The target is a DUF6265 domain-containing protein from Cytophagales.

Target sequence, possibly a single domain: MLKLSLSLLLVSLLAKTSFAQEQQQMTQKDFDSLHWILGQWERTNTRSGTSATESWRKVSNNRYEGIGVNTRGSDTTFVEHLRLEFKDQKIVYVADVRENATPIYFRIDEITKNGFISKNPDHDFPKVISYQLNANKMSAIISDGKDKKMAFEFVKRR

Starting nanobody, numbered sequentially like the target: EVQLVESGGGLVQAGGSLRLSCAASGSTIGESIMRWYRQAPGKQRELVASINSRGTINYVDSVKGRFTISRDNAENTLYLQMNSLKPEDTAVYYCWDLYGFDRWDEYWGQGTQVTVSS

Predicted complex (target, then binder):
Amino acid sequence: MLKLSLSLLLVSLLAKTSFAQEQQQMTQKDFDSLHWILGQWERTNTRSGTSATESWRKVSNNRYEGIGVNTRGSDTTFVEHLRLEFKDQKIVYVADVRENATPIYFRIDEITKNGFISKNPDHDFPKVISYQLNANKMSAIISDGKDKKMAFEFVKRR
Amino acid sequence: EVQLVESGGGLVQAGGSLRLSCAASGSTIGESIMRWYRQAPGKQRELVASINSRGTINYVDSVKGRFTISRDNAENTLYLQMNSLKPEDTAVYYCWDLYGFDRWDEYWGQGTQVTVSS
Repeated sequence: MLKLSLSLLLVSLLAKTSFAQEQQQMTQKDFDSLHWILGQWERTNTRSGTSATESWRKVSNNRYEGIGVNTRGSDTTFVEHLRLEFKDQKIVYVADVRENATPIYFRIDEITKNGFISKNPDHDFPKVISYQLNANKMSAIISDGKDKKMAFEFVKRR
Repeated sequence: EVQLVESGGGLVQAGGSLRLSCAASGSTIGESIMRWYRQAPGKQRELVASINSRGTINYVDSVKGRFTISRDNAENTLYLQMNSLKPEDTAVYYCWDLYGFDRWDEYWGQGTQVTVSS
């Protein structure tokens, strides 16, 4: 009696926790909470000789578009097209570089107080991209979801 | 710290071939986007070829069919095989590594001179 009841309770609890790992549905209010990313951001921790910016604009109620630009002296050396999109109760962070045949999609699975966490477990690296706002500073952190992490630090222009 | 060291440049007659190498340390080139750039005197630095972490390759039109980008992940080395060289290919060739894939820590080599005589 006790052993069977405890086993049924544990199985039910494990099934509920497994079912609770399904990705959260997002709302328009969740997407609107990301408006802080809009504007121009200047990277503060670039390698010597490189300058980098990231700029975001609102395209529609469901779409922000970003562009990351690296320069070295007067030369543009790297351009990345970015977007945040709200569609079908999902928010995706999308990164598009010329070398990739298709854009890479990261689904936002958590909106934090001043940021977000997006994931693509099928991507080699990164698997996780997170943004965190602190006053006029923004940190973008990429990781493999384990110990391998890289941080990109920005301050807002204007 | 990521370091990139190019080698294999030199003087070659038009129609000849050279193989450039870029030995990388401090990054894993199989996880990177890598490019070859070149800069002719008085010109802006231009893209020549690229390879992403999945092995997708792109070339600028002026080198298609003549140049081949490749890499050896075990030796952590990027290559550029340059065939049917033309005087217009004369430039300093630079290796470029975007470590952190689609997020912006780019690294540059010091360059290797390629000179193609007519």

All structures and binding outcomes described here come from computation, and none has been measured.

## Candidate 1: position 106

The mutation p.Glu106Asp shortens an acidic side chain in the nanobody's CDR3. The starting design has no reliable modelled pose, so Glu106 has no assignable partners.

The candidate is predicted to bind more tightly and becomes the baseline. Asp106 hydrogen-bonds to target Asn70 and Thr77, and its backbone to target Arg47. The shorter carboxylate may help settle the loop against this polar patch.

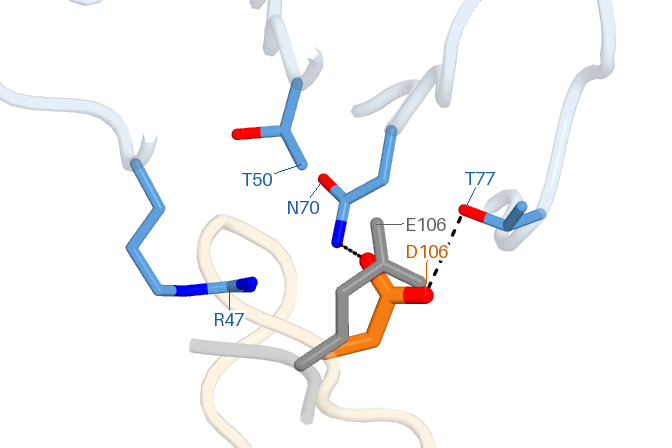
The site of p.Glu106Asp with target Arg47, Asn70 and Thr77; close-ups show old side chains in gray, new ones in orange and target residues in blue. The close-ups each come from a single predicted structure, whose polar contacts are dashed; only those that persist from model to model count as bonds in the text.

## Candidate 2: positions 101 and 106

Both mutations in p.Phe101Met/p.Asp106Ser lie in CDR3. Phe101 rests on target Ala95, Val97, Ile104, Phe106 and Pro126, while Asp106 holds the polar patch.

Predicted binding is far weaker, and the baseline stands. No dependable pose emerges. Losing the ring's hydrophobic packing, the carboxylate's bonds or both could be responsible.

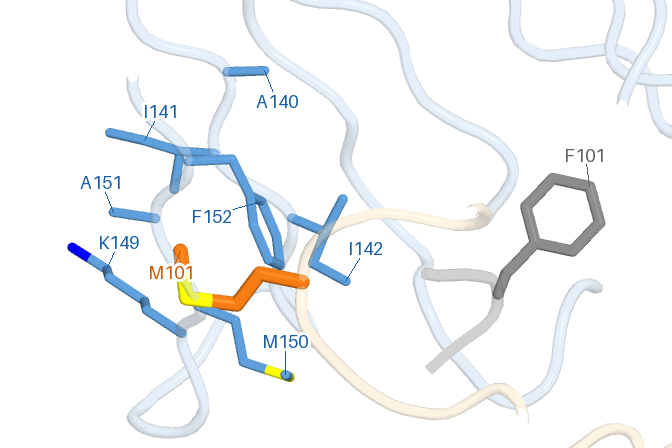
The p.Phe101Met variant laid onto the earlier pose, with target Ile142, Met150 and Phe152.

## Candidate 3: positions 103 and 106

The pair p.Arg103Thr/p.Asp106Asn removes two CDR3 charges. Arg103 forms a salt bridge with target Glu80, lies against Phe78 and hydrogen-bonds to Tyr93 and, through its backbone, Asn70. Asp106 also engages target Asn70.

This candidate is predicted to bind much more weakly and is discarded. It cannot be placed with confidence. Threonine cannot replace the salt bridge, and asparagine exchanges an acceptor oxygen for a donor group; either might matter.

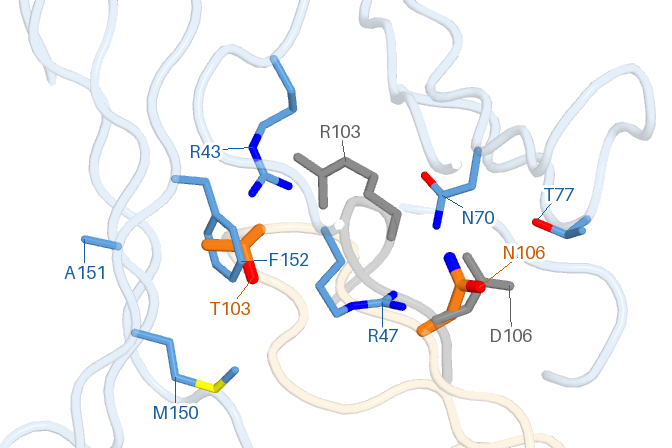
The p.Arg103Thr/p.Asp106Asn variant on the earlier pose, with target Arg43, Arg47, Asn70 and Thr77.

## Candidate 4: position 99

With p.Tyr99Trp, a CDR3 aromatic grows larger. Tyr99 sits against target Phe125 and Met150 and hydrogen-bonds to Lys148.

The model predicts weaker binding, so Tyr99 stays. The pose becomes uncertain, leaving no contacts to interpret. The indole may be hard to accommodate in this version of the loop.

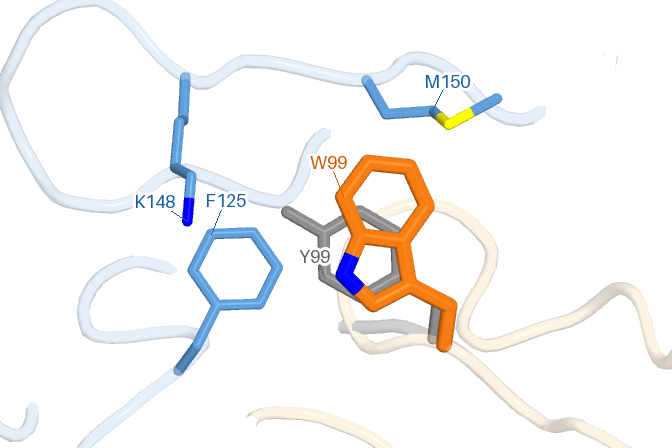
The mutation p.Tyr99Trp beside target Phe125, Lys148 and Met150.

## Candidate 5: positions 50 and 105

The combination p.Ser50Asn/p.Asp105Tyr spans CDR2 and CDR3. Ser50 touches target Glu99, and Asp105 forms salt bridges with target Arg43 and Arg47.

Binding is predicted to be far weaker, and neither mutation is kept. No trustworthy pose remains. Removing an acid from beside the arginines is a plausible cause, although crowding by Asn50 cannot be excluded.

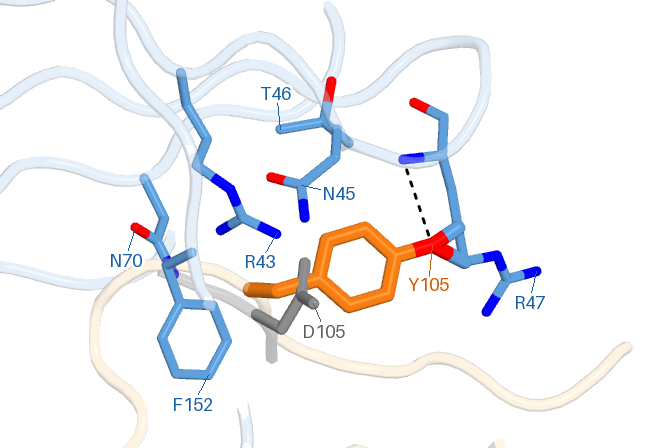
The mutation p.Asp105Tyr with target Arg43, Arg47 and Phe152.

## Candidate 6: positions 101 and 104

Two CDR3 aromatics are replaced in p.Phe101Leu/p.Trp104Gly. Phe101 occupies the hydrophobic patch around target Val97. Trp104 contacts target Arg43, Ala52, Ala140, Phe152 and Phe154, with a hydrogen bond to Glu54 and a backbone bond to Arg43.

The candidate is predicted to bind more tightly, and both mutations enter the baseline. Leu101 meets target His123, the Gly104 backbone bonds to target Asn70, and nanobody Asp102 gains contact with target Ala95. Since so much packing is surrendered, the benefit may come from a loop that is freer to rearrange.

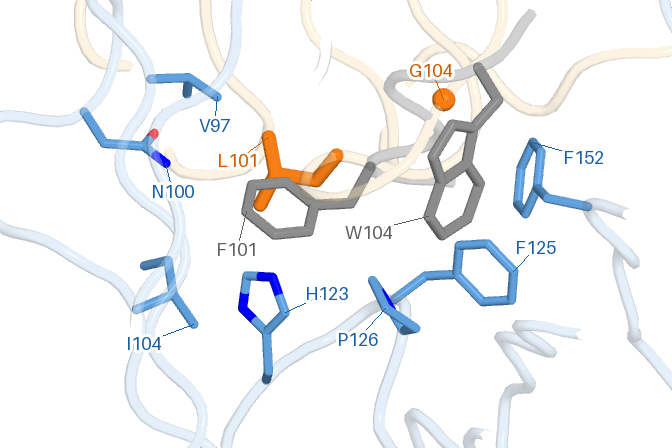
The p.Phe101Leu/p.Trp104Gly pair with target Val97, His123, Phe125 and Phe152.

## Candidate 7: positions 102 and 103

In p.Asp102Asn/p.Arg103Gly, neighbouring CDR3 residues become neutral. Asp102 touches target Ala95 but lies near the like charge of Glu80. Arg103 now pairs with target Glu54, contacts Ile142 and bonds through its backbone to Glu80.

Tighter binding is predicted, making this the baseline. Asn102 hydrogen-bonds to target Tyr93, rests against it and Ile129, and takes over the backbone bond to Glu80. The Gly103 backbone bonds to target Arg43, while nanobody Leu101 trades target His123 for Pro126. Relief of repulsion and added flexibility may together outweigh the lost salt bridge.

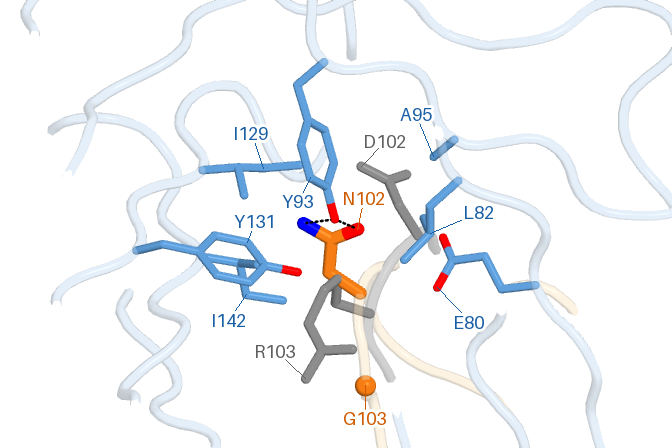
The p.Asp102Asn/p.Arg103Gly pair with target Glu80, Tyr93 and Ile129, the old binder laid onto the new pose.

## Candidate 8: positions 99 and 106

The CDR3 mutations p.Tyr99Ala/p.Asp106Glu remove a ring and restore the longer acid. Tyr99 contacts target Phe125, Lys148 and Met150, and Asp106 bonds to target Arg47, Asn70 and Thr77.

The pair is predicted to bind more weakly and is dropped. Glu106 preserves those bonds, but Ala99 retains only target Met150. Nanobody Glu31 also loses target Phe125, while Asp105 gains packing against target Arg47. Reduced coverage of Phe125 may contribute, as may a less favorable fit of glutamate.

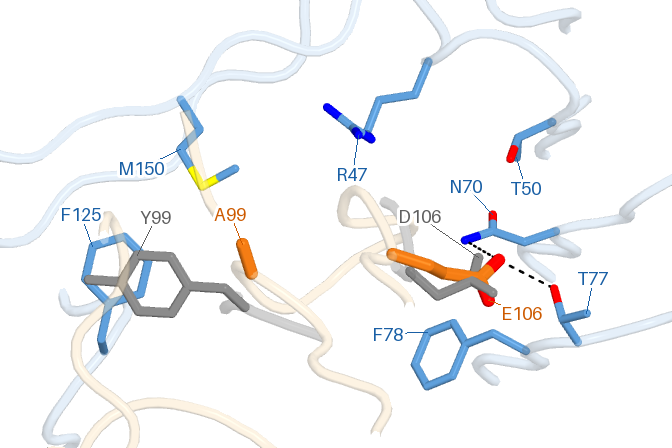
The p.Tyr99Ala/p.Asp106Glu pair with target Asn70, Thr77, Phe125 and Met150.

## Candidate 9: positions 100 and 101

The pair p.Gly100Ile/p.Leu101Ala moves bulk one step along CDR3. Gly100 only grazes target Phe125, Pro126 and Ile142, whereas Leu101 lies against target Ile104 and Pro126.

Predicted binding weakens, leaving the baseline unchanged. The pose shifts: both new residues touch target Phe125, and Ile100 reaches Ile142. Nanobody Ile33 and Asp105 gain contacts, but Glu31 and Tyr99 lose target Phe125, and Tyr99 also loses Met150. The new packing seems to displace established packing.

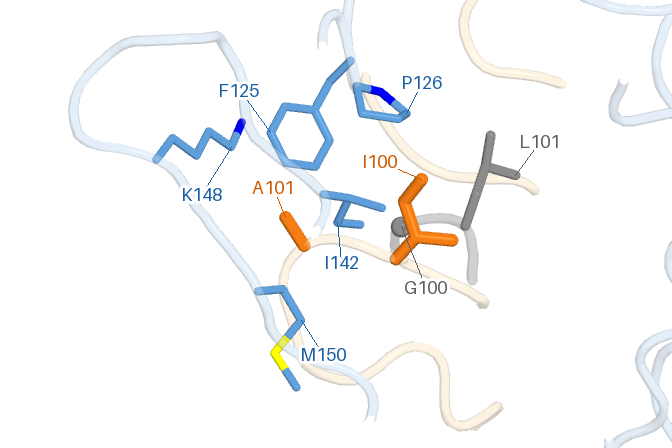
The p.Gly100Ile/p.Leu101Ala pair with target Phe125, Pro126 and Ile142, the old binder laid onto the new pose.

## Candidate 10: positions 35, 96 and 105

The set p.Arg35Tyr/p.Trp96Asp/p.Asp105Pro alters CDR1 and CDR3. Arg35, although near target Arg98, pairs with Glu99 and bonds to the Thr77 backbone. Trp96 lies on target Phe78, and Asp105 pairs with target Arg43.

The candidate is predicted to bind far more weakly and is set aside. Its pose is unresolved. Salt bridges and aromatic packing are removed together while proline constrains the loop, so no single cause can be assigned.

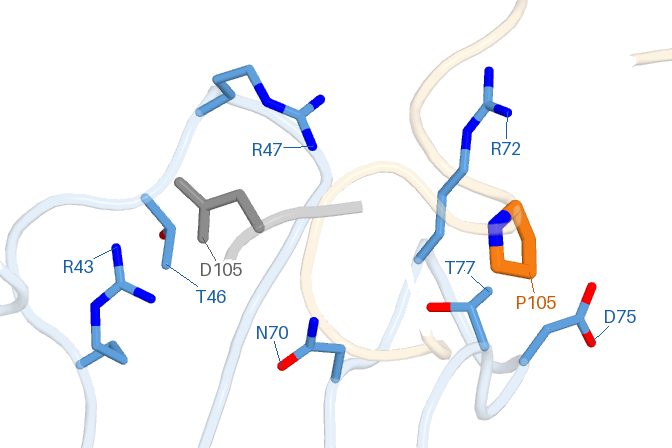
The p.Asp105Pro site with target Arg43, Arg47 and Arg72, the variant laid onto the earlier pose.

## Candidate 11: positions 30 and 99

Here p.Gly30Ser/p.Tyr99Trp couples a CDR1 mutation with another tryptophan substitution. Gly30 brushes target Asp124; Tyr99 contacts target Phe125, Met150 and Lys148, hydrogen-bonding to the lysine.

The prediction is for tighter binding, and both are adopted. Ser30 remains peripheral, and Trp99 keeps the same packing partners without the hydrogen bond, so the contacts do not explain the gain. The contrast with candidate 4 may reflect the remodelled CDR3 or Ser30.

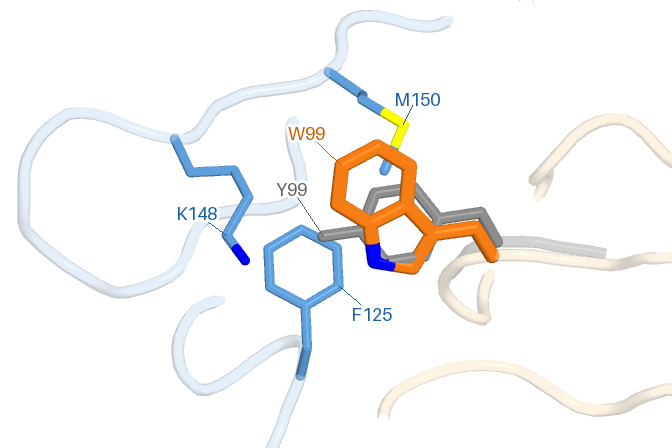
The mutation p.Tyr99Trp among target Phe125, Lys148 and Met150.

## Candidate 12: positions 53, 100 and 106

The set p.Ser53Arg/p.Gly100Leu/p.Asp106Asn changes CDR2 and CDR3. Ser53 hydrogen-bonds to target Asp124, Gly100 skims target Phe125, Pro126 and Ile142, and Asp106 bonds to target Asn70 and Thr77.

Much weaker binding is predicted, and the baseline is retained. The model finds no convincing placement. Added bulk at either small residue, or loss of the carboxylate, could account for this.

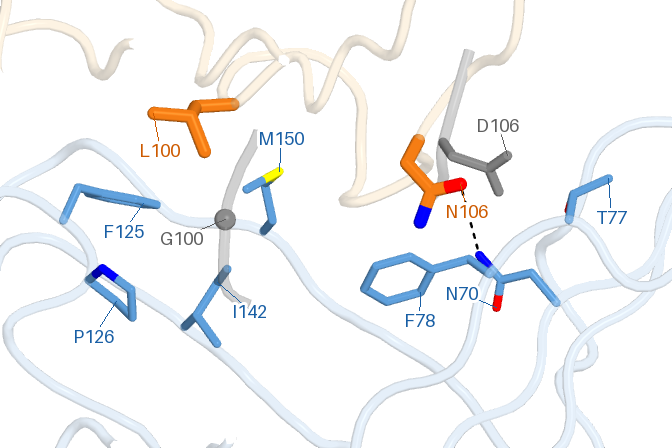
The mutations p.Gly100Leu and p.Asp106Asn with target Asn70, Thr77, Phe125 and Ile142.

## Candidate 13: positions 99 to 101

Consecutive CDR3 residues change in p.Trp99Ala/p.Gly100Thr/p.Leu101Glu. Trp99 covers target Phe125, Lys148 and Met150, Gly100 makes only glancing contact, and Leu101 now rests on target Val97 and Ile104.

This candidate is predicted to bind more tightly and replaces the baseline. Ala99 contributes little contact, but Thr100 meets target Phe125. Glu101 lies against target His123 and Phe125, hydrogen-bonds to the backbones of Asp124 and Phe125, and uses its own backbone to bond with Asn100 and Phe125.

Nanobody Ser53 loses its bond to target Asp124, and Asn102 loses its Tyr93 packing and backbone bond to Glu80. Nanobody Glu31 and Glu101 sit near the like charge of target Asp124, as does nanobody Arg45 near target Arg72. The new hydrogen bonds probably outweigh these costs, though no mutation is tested alone.

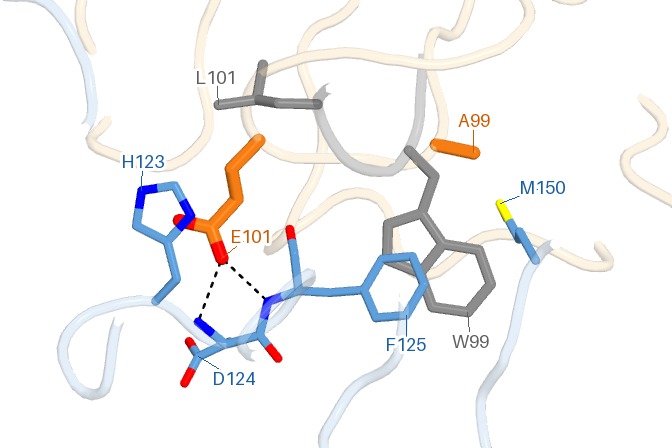
The mutations p.Trp99Ala and p.Leu101Glu with target His123, Asp124, Phe125 and Met150, the old binder laid onto the new pose.

## Candidate 14: position 56

The mutation p.Thr56Ala trims a CDR2 residue that only brushes target Glu99.

Predicted binding is essentially unchanged, and Thr56 is kept. Ala56 is equally marginal, suggesting that this side chain contributes little.

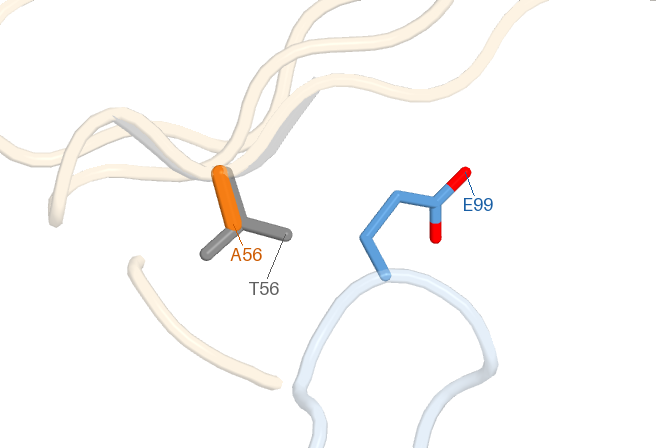
The mutation p.Thr56Ala near target Glu99.

## Candidate 15: positions 104 and 106

The pair p.Gly104Ala/p.Asp106Leu adds nonpolar groups to CDR3. The Gly104 backbone bonds to target Asn70, and Asp106 to target Asn70 and Thr77.

The candidate is predicted to bind far more weakly and is not kept. No reliable pose survives. Leucine cannot make the carboxylate's bonds, and alanine may restrict a backbone shape available to glycine.

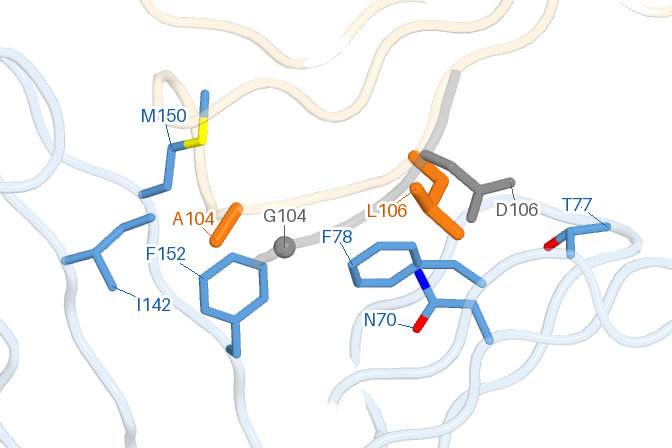
The p.Gly104Ala/p.Asp106Leu variant on the earlier pose, with target Asn70, Thr77 and Phe78.

## What the predictions favor

Candidate 13 is the best design overall, with a confidently modelled interface and far tighter predicted binding than the start. It carries p.Gly30Ser/p.Tyr99Ala/p.Gly100Thr/p.Phe101Glu/p.Asp102Asn/p.Arg103Gly/p.Trp104Gly/p.Glu106Asp.

Final sequence: EVQLVESGGGLVQAGGSLRLSCAASGSTISESIMRWYRQAPGKQRELVASINSRGTINYVDSVKGRFTISRDNAENTLYLQMNSLKPEDTAVYYCWDLATENGGDDYWGQGTQVTVSS

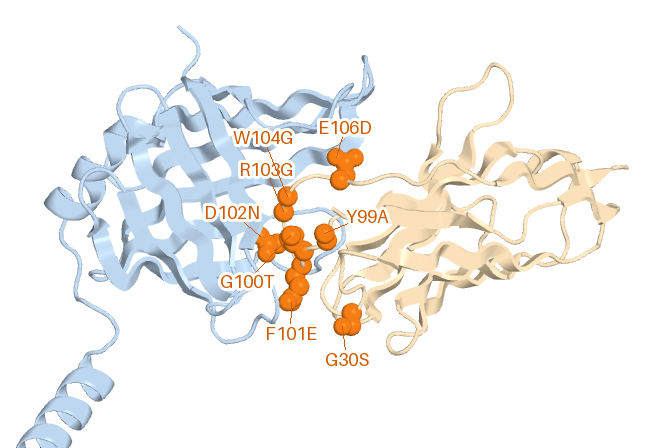
The final complex, with the target in pale blue, the binder in pale orange and side chains that differ from the start as orange spheres.

The predictions favor a flexible, polar CDR3. Nanobody Asp106 bonds to target Asn70 and Thr77, and Asp105 pairs with target Arg43. Glycines suit nanobody positions 103 and 104, and a neutral amide suits 102, beside target Glu80. Nanobody Thr100 and Glu101 engage the target loop around Phe125. A large ring at nanobody position 99 appears dispensable when these two are present.

Around that core, nanobody Trp96 and Leu98 supply hydrophobic cover for target Phe78, while Ile33, Arg35, Ser50 and Asn52 gather around target Glu99. Nanobody Glu31 and Arg45 form salt bridges with target Lys148 and Asp75, respectively.

The predictions argue against removing the acids at nanobody positions 105 and 106, placing a large aliphatic residue at 100, or replacing Gly104 in the remodelled loop. Each warning rests on combined mutations, so it is safest to preserve these features together.